User: Which surface of thioredoxin does this nanobody design cover?

Target: MTKYIKDINDTSFDKDVLKSKLPVLVDFWAGWCVPCKTVSIILDEISKKYINKIKIVKINVDLNKIVPEKFNIRGIPTLILFKNGKNIAQKVGSLTKNELISFIDNNI

Starting binder: EVQLVESGGGLVQPGRSLTLSCAASGFTISDYVMGWYRQAPGKQRELVAAIDSTGAVYADSVKGRFTISRDNAKNSIYLQMNSLRPEDTALYYCAAHRYRTIRGYWGQGTQVTVSS

Co-folded model of the target and the binder:
């Protein structure tokens, strides 16, 4: 984990995501998920590009059950972009670096 | 009826090896992400290793010591555990997941105890 990407949990989600002044990109992942590793690497690579533009956080769905259920997370990897406490964009499944950049840029 | 049945646990001395097996019935493992988890007393259950058609992932604490493998013809997965440490003592579970469903099927577990 880089210093620009924070691991969060069910108890910190409200503060770190819903009440954030910046848009927040949330990565729903699990350790058993092979393509989630690829997404994590891509997030690390692009994280410096988005300093002061978005927050990037990760939540492990094996260790946290409340938030994934609340947002009806059925599959992983799943990325959700939150703005002003609302889900404004969502992507299920793996994606390339360019697809991830486009996903962020088109929605901020 | 879906079942996952683990076997191969036991009491072993530090530094020794064990192989765990998990036989699946009621579904075909090649369509799933198969994994081994462990839970020590008073701790959360944690992933040890998982395998799909593209490769395997491992917890950092077991990399280089444990190897997950699968045999689609026997509908089974295995965990080769080398250089065992007391910290590896836990109940080891077999699990099956699909990427479109984060809930999984689980076995009852097999106990591994590493003690002199």
């Amino acid at each position: 984990m880089t210093k620009y990407i924070k691991d969060i949990n069910d108890t910190s989600f409200d503060k770190d995501v819903l009440k954030s002044k910046l848009p927040v990109l949330v990565d729903f992942w699990a350790g058993w998920c092979v393509p989630c590793k690829t997404v994590s690497i891509i997030l690390d690579e692009i994280s410096k590009k988005y300093i002061n533009k978005i927050k990037i956080v990760k939540i492990n769905v094996d260790l946290n059950k409340i938030v994934p259920e609340k947002f009806n997370i059925r599959g992983i990897p799943t990325l959700i972009l939150f703005k002003n406490g609302k889900n404004i964009a969502q992507k299920v499944g793996s994606l390339t670096k360019n697809e991830l950049i486009s996903f962020i840029d088109n929605n901020i | 009826e879906v079942q996952l049945v683990e076997s191969g646990g036991g009491l072993v001395q530090p530094g020794r090896s064990l192989t765990l097996s998990c036989a699946a019935s009621g579904f075909t493992i090649s369509d799933y992400v198969m994994g081994w988890y462990r839970q020590a007393p008073g701790k959360q259950r944690e992933l040890v290793a998982a395998i799909d058609s593209t490769g395997a992932v491992y917890a950092d604490s077991v990399k280089g010591r444990f190897t997950i493998s699968r045999d689609n013809a026997k509908n089974s997965i295995y965990l080769q555990m080398n250089s065992l440490r007391p910290e590896d003592t836990a109940l080891y579970y077999c699990a099956a997941h699909r990427y479109r469903t984060i809930r999984g099927y689980w076995g009852q577990g097999t106990q591994v105890t590493v003690s002199s």

Expert: The site surrounds the active-site cysteines. It takes in target G31 through P35, K37, V61, P68 and the loop from I73 to I76, though the starting binder cannot be placed reliably. All structures and outcomes here come from computation, not measurement. Numbering runs sequentially along each chain, without an antibody scheme.

User: Taking the starting binder as the baseline, evaluate how A50L/R100D affects it.

Expert: It is predicted to underperform the baseline, which stays. The replacements enlarge a CDR2 side chain and reverse a CDR3 charge. Neither design has a dependable pose, so contacts cannot explain the drop.

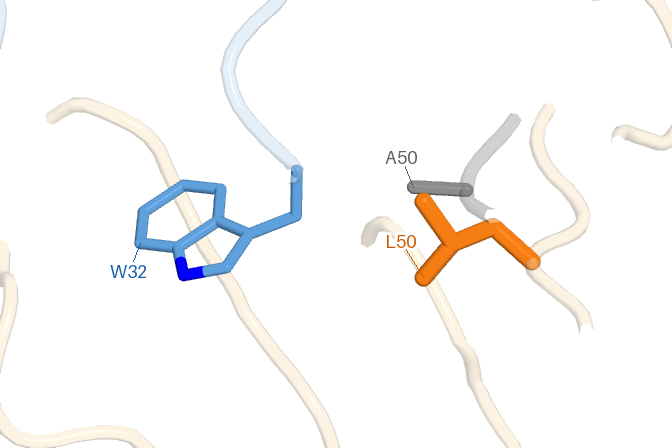
A50L is shown near target W32, with the old side chain gray, the new one orange and target residues blue. The close-ups each come from a single predicted structure, whose polar contacts are dashed; the text follows the consensus of the predictions, so the two can differ.

User: Will the target be bound less tightly after H97L/T101I?

Expert: No, about equally tightly in the prediction, so the baseline stands. In the binder's CDR3, L97 rests against target W32 and I101 grazes target R74, without a net gain.

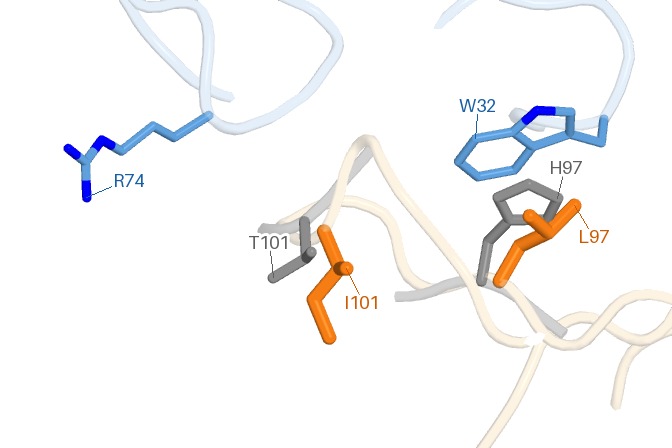
H97L/T101I is shown with target W32 and R74.

User: Does H97K weaken or strengthen the binder's grip?

Expert: It strengthens the predicted grip, and this variant becomes the baseline. Where the histidine design has no settled placement, K97 lies against target W32 and forms a salt bridge with target D62. Lysine plausibly suits this spot because its long hydrocarbon stem can cover an indole ring while its charged tip reaches an acid.

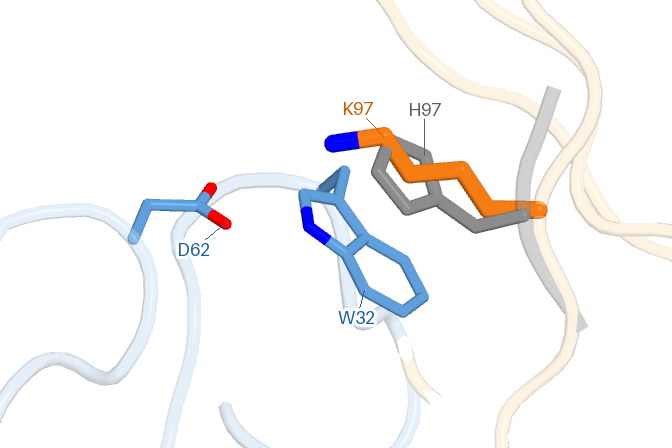
H97K is shown with target W32 and D62.

User: Is the A56T variant predicted to strengthen or weaken binding?

Expert: Neither; predicted binding stays about the same. Binder A56 in CDR2 makes no lasting contact, and threonine only brushes target V34, which suggests a peripheral position. Alanine stays.

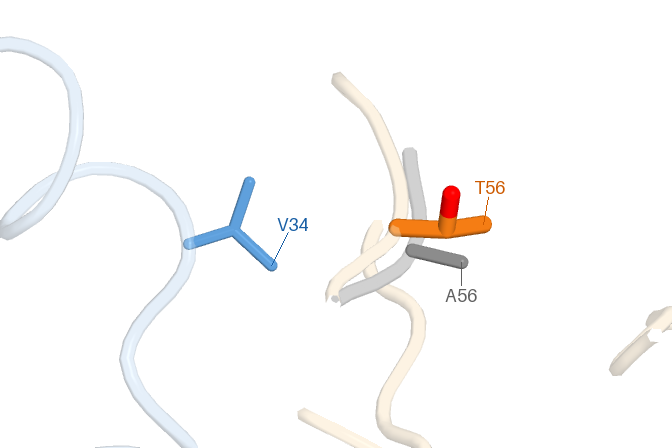
A56T is shown with target V34.

User: Tell me whether R98L affects binding.

Expert: It doesn't appear to in the prediction. Arginine and leucine at this CDR3 position both just skim target W32, so the positive charge seems dispensable. The baseline keeps R98.

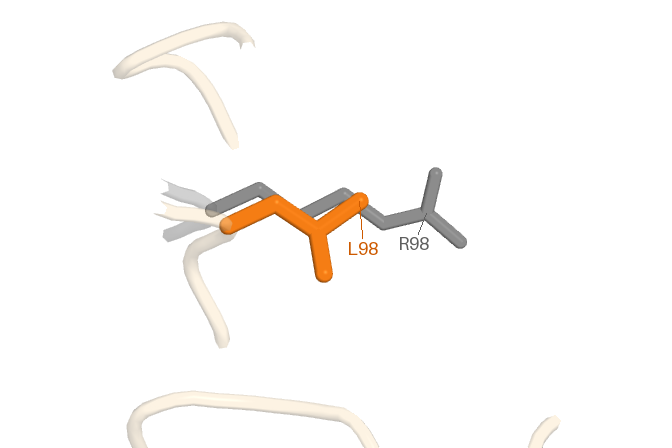
R98L is shown with no target residue near enough to draw.

User: Evaluate R98Y against the baseline.

Expert: It is expected to underperform and is dropped. Arginine's light touch on target W32 gives way to an uncertain pose for the whole binder. Since leucine is tolerated, the bulky ring may be the trouble, though the contacts don't show why.

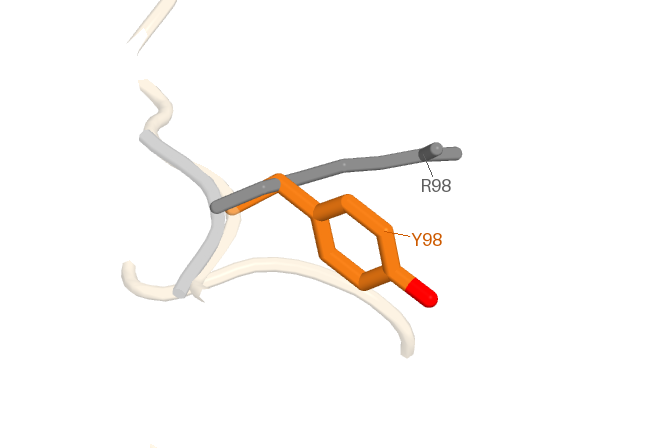
R98Y is shown with no target residue within drawing range.

User: Will the target be bound less tightly after T54Y/Y99D/R100Y?

Expert: Yes, less tightly by prediction, so the baseline holds. There, binder Y99 in CDR3 sits against target W32, C33 and P35, hydrogen-bonds to the V34 backbone and pairs backbone to backbone with I76. Binder T54 only grazes target V34, as binder R100 does target R74 and G75. The variant has no reliable pose. Losing the tyrosine is the likeliest cause, but the replacements are not separated.

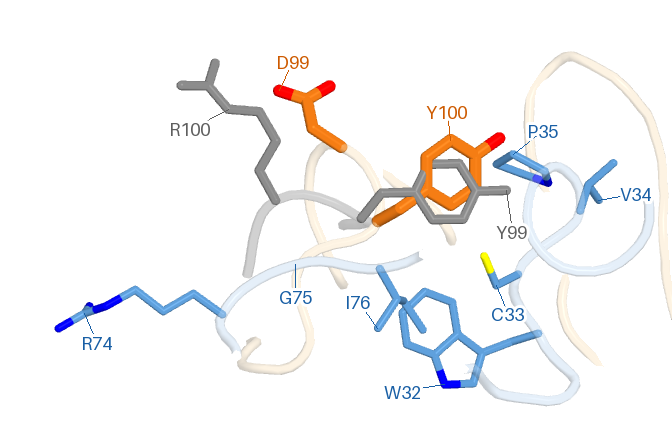
Y99D/R100Y is shown with target W32 through P35 and R74 through I76.

User: Does Y99I alone weaken or strengthen the grip?

Expert: It weakens the predicted grip greatly, and Y99 stays. With isoleucine, the binder cannot be placed with confidence. A shorter, branched side chain probably cannot reproduce the ring's fit against target W32, C33 and P35, and it has no hydroxyl for hydrogen bonding.

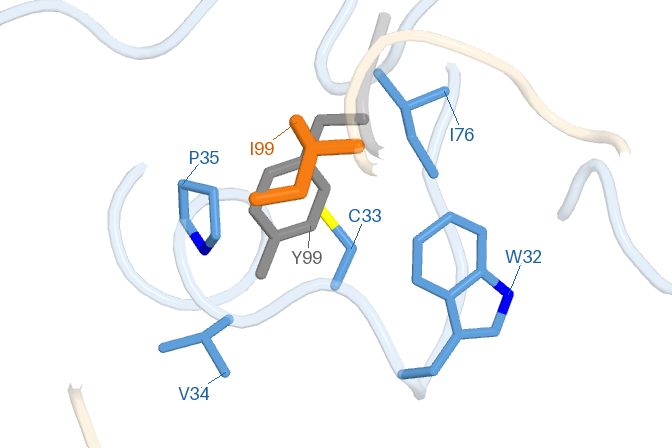
Y99I is shown with target W32 through P35 and I76.

User: Is A56T/K97G/I102L predicted to strengthen or weaken binding?

Expert: It is predicted to weaken it and is not kept. In the baseline, binder I102 in CDR3 nestles against target W32, V61 and I76 and shares a backbone hydrogen bond with R74. The variant's pose is unresolved. Glycine removes the lysine that reaches target W32 and D62 and may loosen the loop. That is a reasonable suspect, since A56T alone is neutral, but I102L could contribute.

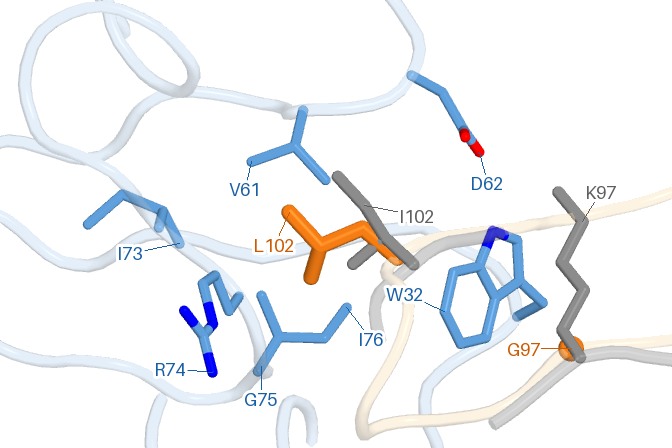
K97G/I102L is shown with target W32, V61, D62 and I73 through I76.

User: Tell me whether V33T/V57L affects binding.

Expert: It seems to: predicted binding weakens, and the baseline is unchanged. Binder V33 in CDR1 leans on target W32, while binder V57 in CDR2 meets target W32, V34 and K37. The variant has no trustworthy pose, so the effects of added polarity and added bulk cannot be told apart.

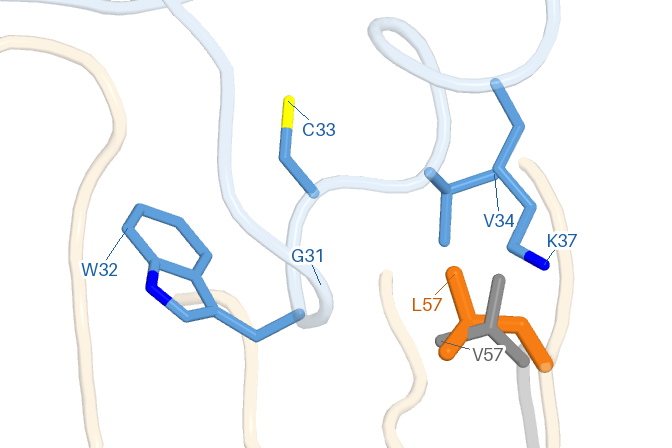
V57L is shown with target G31 through V34 and K37.

User: How does Y99V compare with the baseline?

Expert: It is predicted to underperform, so tyrosine remains. Its contacts with target W32 through P35 give way to an uncertain placement. As with isoleucine, being hydrophobic seems insufficient at this position.

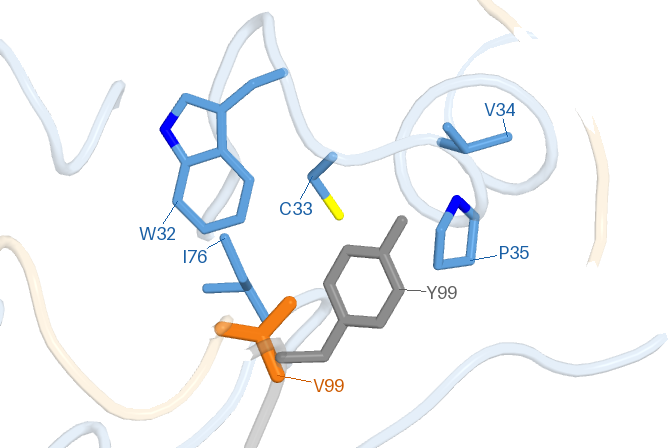
Y99V is shown with target W32 through P35 and I76.

User: Will the target be bound less tightly after V33I/Y99F/I102Q?

Expert: Yes, far less tightly in the prediction, and the variant is discarded. No dependable pose emerges. Phenylalanine lacks the hydroxyl that presumably bonds to the target V34 backbone, glutamine puts a polar amide where isoleucine meets target W32, V61 and I76, and V33I adds bulk beside W32. Any of these could matter.

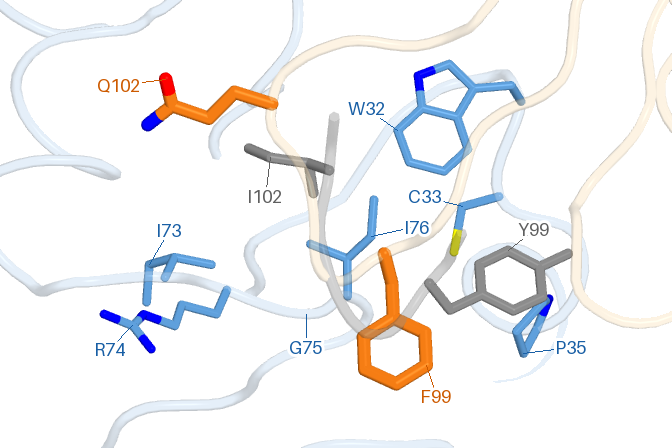
Y99F/I102Q is shown with target W32, C33, P35 and I73 through I76.

User: Does T101G/I102L weaken or strengthen the grip?

Expert: It strengthens the predicted grip greatly, and this becomes the baseline, with K97 retained. Binder G101 keeps threonine's backbone hydrogen bond to target R74. Binder L102 still touches target W32 and I76, but trades the V61 contact and its own backbone bond to R74 for packing along R74 and G75. Glycine's flexibility and leucine's different branching may fit CDR3 more closely to that loop, though neither can be credited alone.

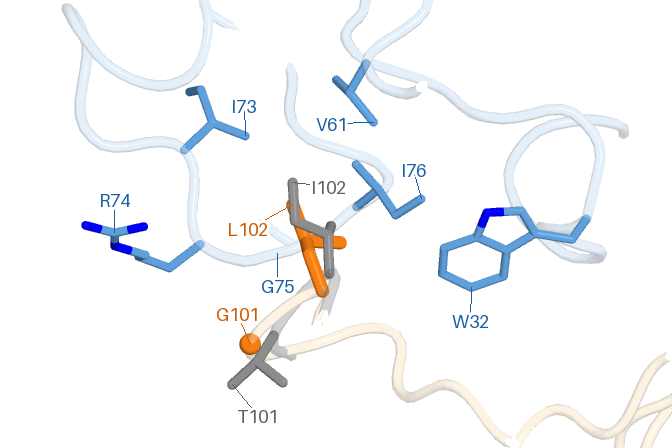
T101G/I102L is shown with target W32, V61 and I73 through I76.

User: Is V33T by itself predicted to strengthen or weaken binding?

Expert: It is predicted to weaken it sharply, so the baseline keeps valine. Both side chains rest on target W32, and the variant even regains the salt bridge from binder K97 to target D62, which the current baseline lacks. The contacts don't explain the loss.

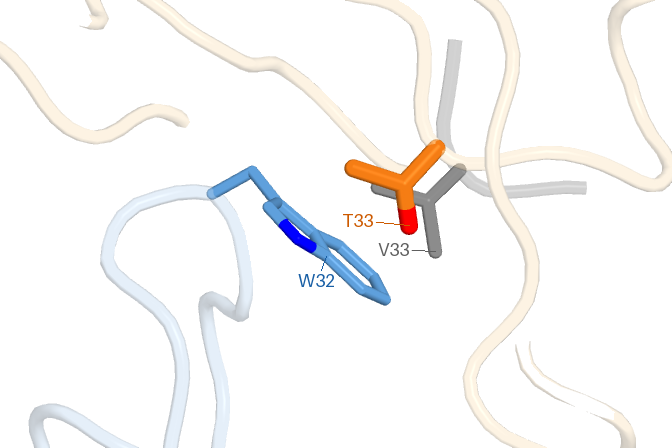
V33T is shown with target W32.

User: Tell me whether A50W/V57D affects binding.

Expert: It seems to: modelled binding weakens, and neither replacement is kept. Binder W50 extends alanine's contact with target W32 to G31, while D57 exchanges valine's packing on target W32, V34 and K37 for a salt bridge to K37.

Elsewhere, binder Y37 and Q44 gain hydrogen bonds to target D62 and the L63 backbone, respectively. However, binder D52 leaves target V34, binder Y99 loses its hold on target V34 and I76, and binder K97 nears the like-charged target K65. Lost packing and repulsion may outweigh the new polar contacts.

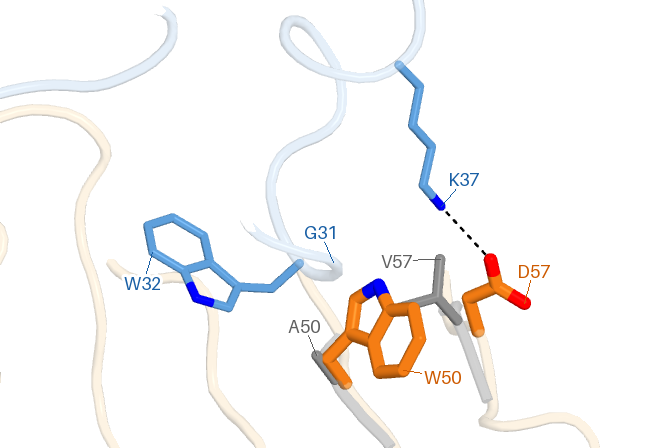
A50W/V57D is shown with target G31, W32 and K37, with the old binder laid onto the new pose.

User: Evaluate V33T/V57L/L102V against the baseline.

Expert: It is predicted to outperform the baseline and takes its place. Binder T33 stays on target W32, L57 keeps only target V34 among valine's partners, and V102 gives up leucine's steady contacts. Binder L47 also leaves target G31 and W32. Meanwhile, binder Y99 moves off W32, gaining packing on target V61 and I73 and a hydrogen bond to the I73 backbone.

The smaller residue at 102 may make room for that tyrosine, but no variant isolates it. Since V33T and V33T/V57L fare worse on earlier baselines, the benefit appears to depend on the combination.

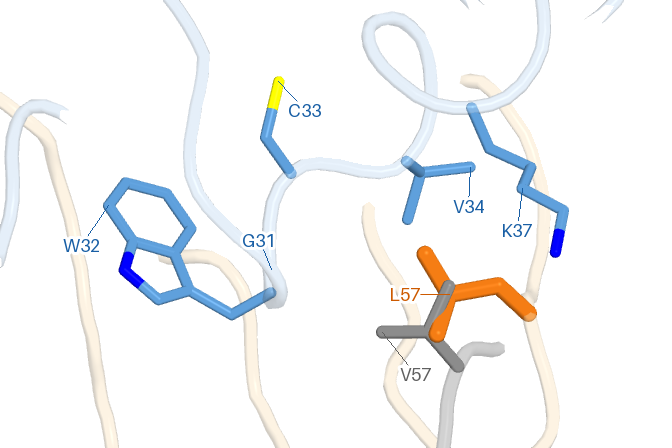
V57L is shown with target G31 through V34 and K37.

User: Will the target be bound less tightly after T54N/Y99H?

Expert: Yes, much less tightly as computed, so the baseline stands. Binder T54 only skims target V34 and P35, whereas Y99 lies against target V61 and I73 through I76. The variant cannot be placed reliably. The smaller, more polar histidine probably fills that space poorly, although T54N may share the blame.

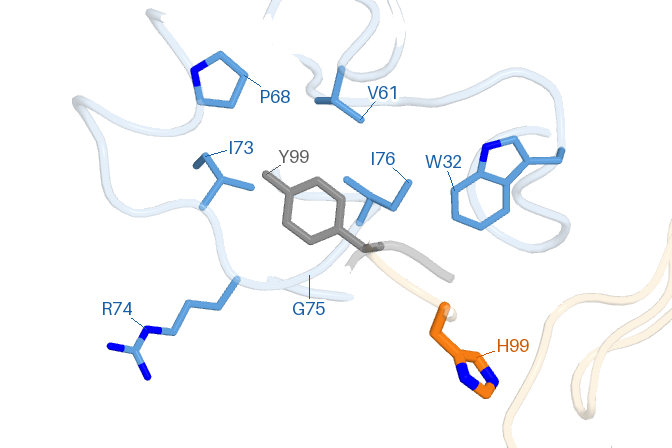
Y99H is shown with target W32, V61, P68 and I73 through I76, with the variant laid onto the earlier design's pose.

User: Does T33V/L57V/K97H weaken or strengthen the grip?

Expert: It weakens the predicted grip greatly and is rejected. In the baseline, binder T33 and K97 press on target W32, and L57 on target V34. Restoring their starting residues leaves no clear pose. Losing lysine fits the earlier H97K result as a cause, but the valines may matter too.

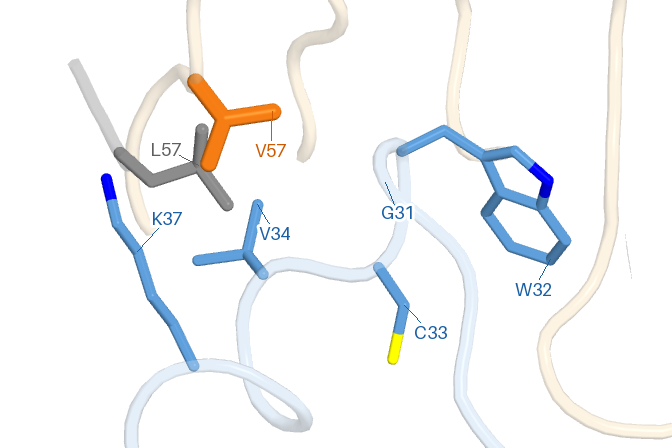
L57V is shown with target G31 through V34 and K37.

User: Which design is best overall?

Expert: The one carrying V33T/V57L/H97K/T101G/I102V relative to the start. It is predicted to bind far better than the starting binder, with moderate confidence in its interface.

Final binder: EVQLVESGGGLVQPGRSLTLSCAASGFTISDYTMGWYRQAPGKQRELVAAIDSTGALYADSVKGRFTISRDNAKNSIYLQMNSLRPEDTALYYCAAKRYRGVRGYWGQGTQVTVSS

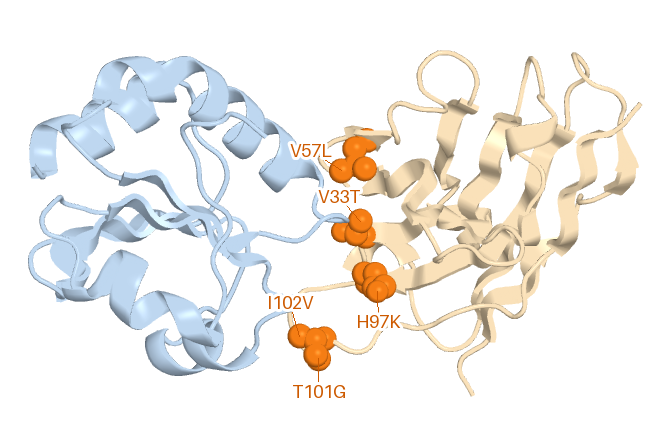
The whole final complex is shown with the target pale blue, the binder pale orange and side chains that differ from the start as orange spheres.

User: What does this target want from a binder?

Expert: The predictions favor tyrosine at binder 99, with its ring against target V61 and the I73 to I76 loop and a hydrogen bond to the I73 backbone. They favor covering target W32 with lysine at binder 97, whose salt bridge is absent from the final interface, and a small branched residue at 33. Binder D52 and a hydrophobic residue at 57 cover target V34.

Glycine at 101 with an aliphatic residue at 102 does well, and T33, L57 and V102 are favored as a set. Binder 56 and 98 offer little gain in the variants tried. The predictions argue against replacing Y99 or K97, putting tyrosine at 98, making V33T alone, or pairing a bulky residue at 50 with an acid at 57.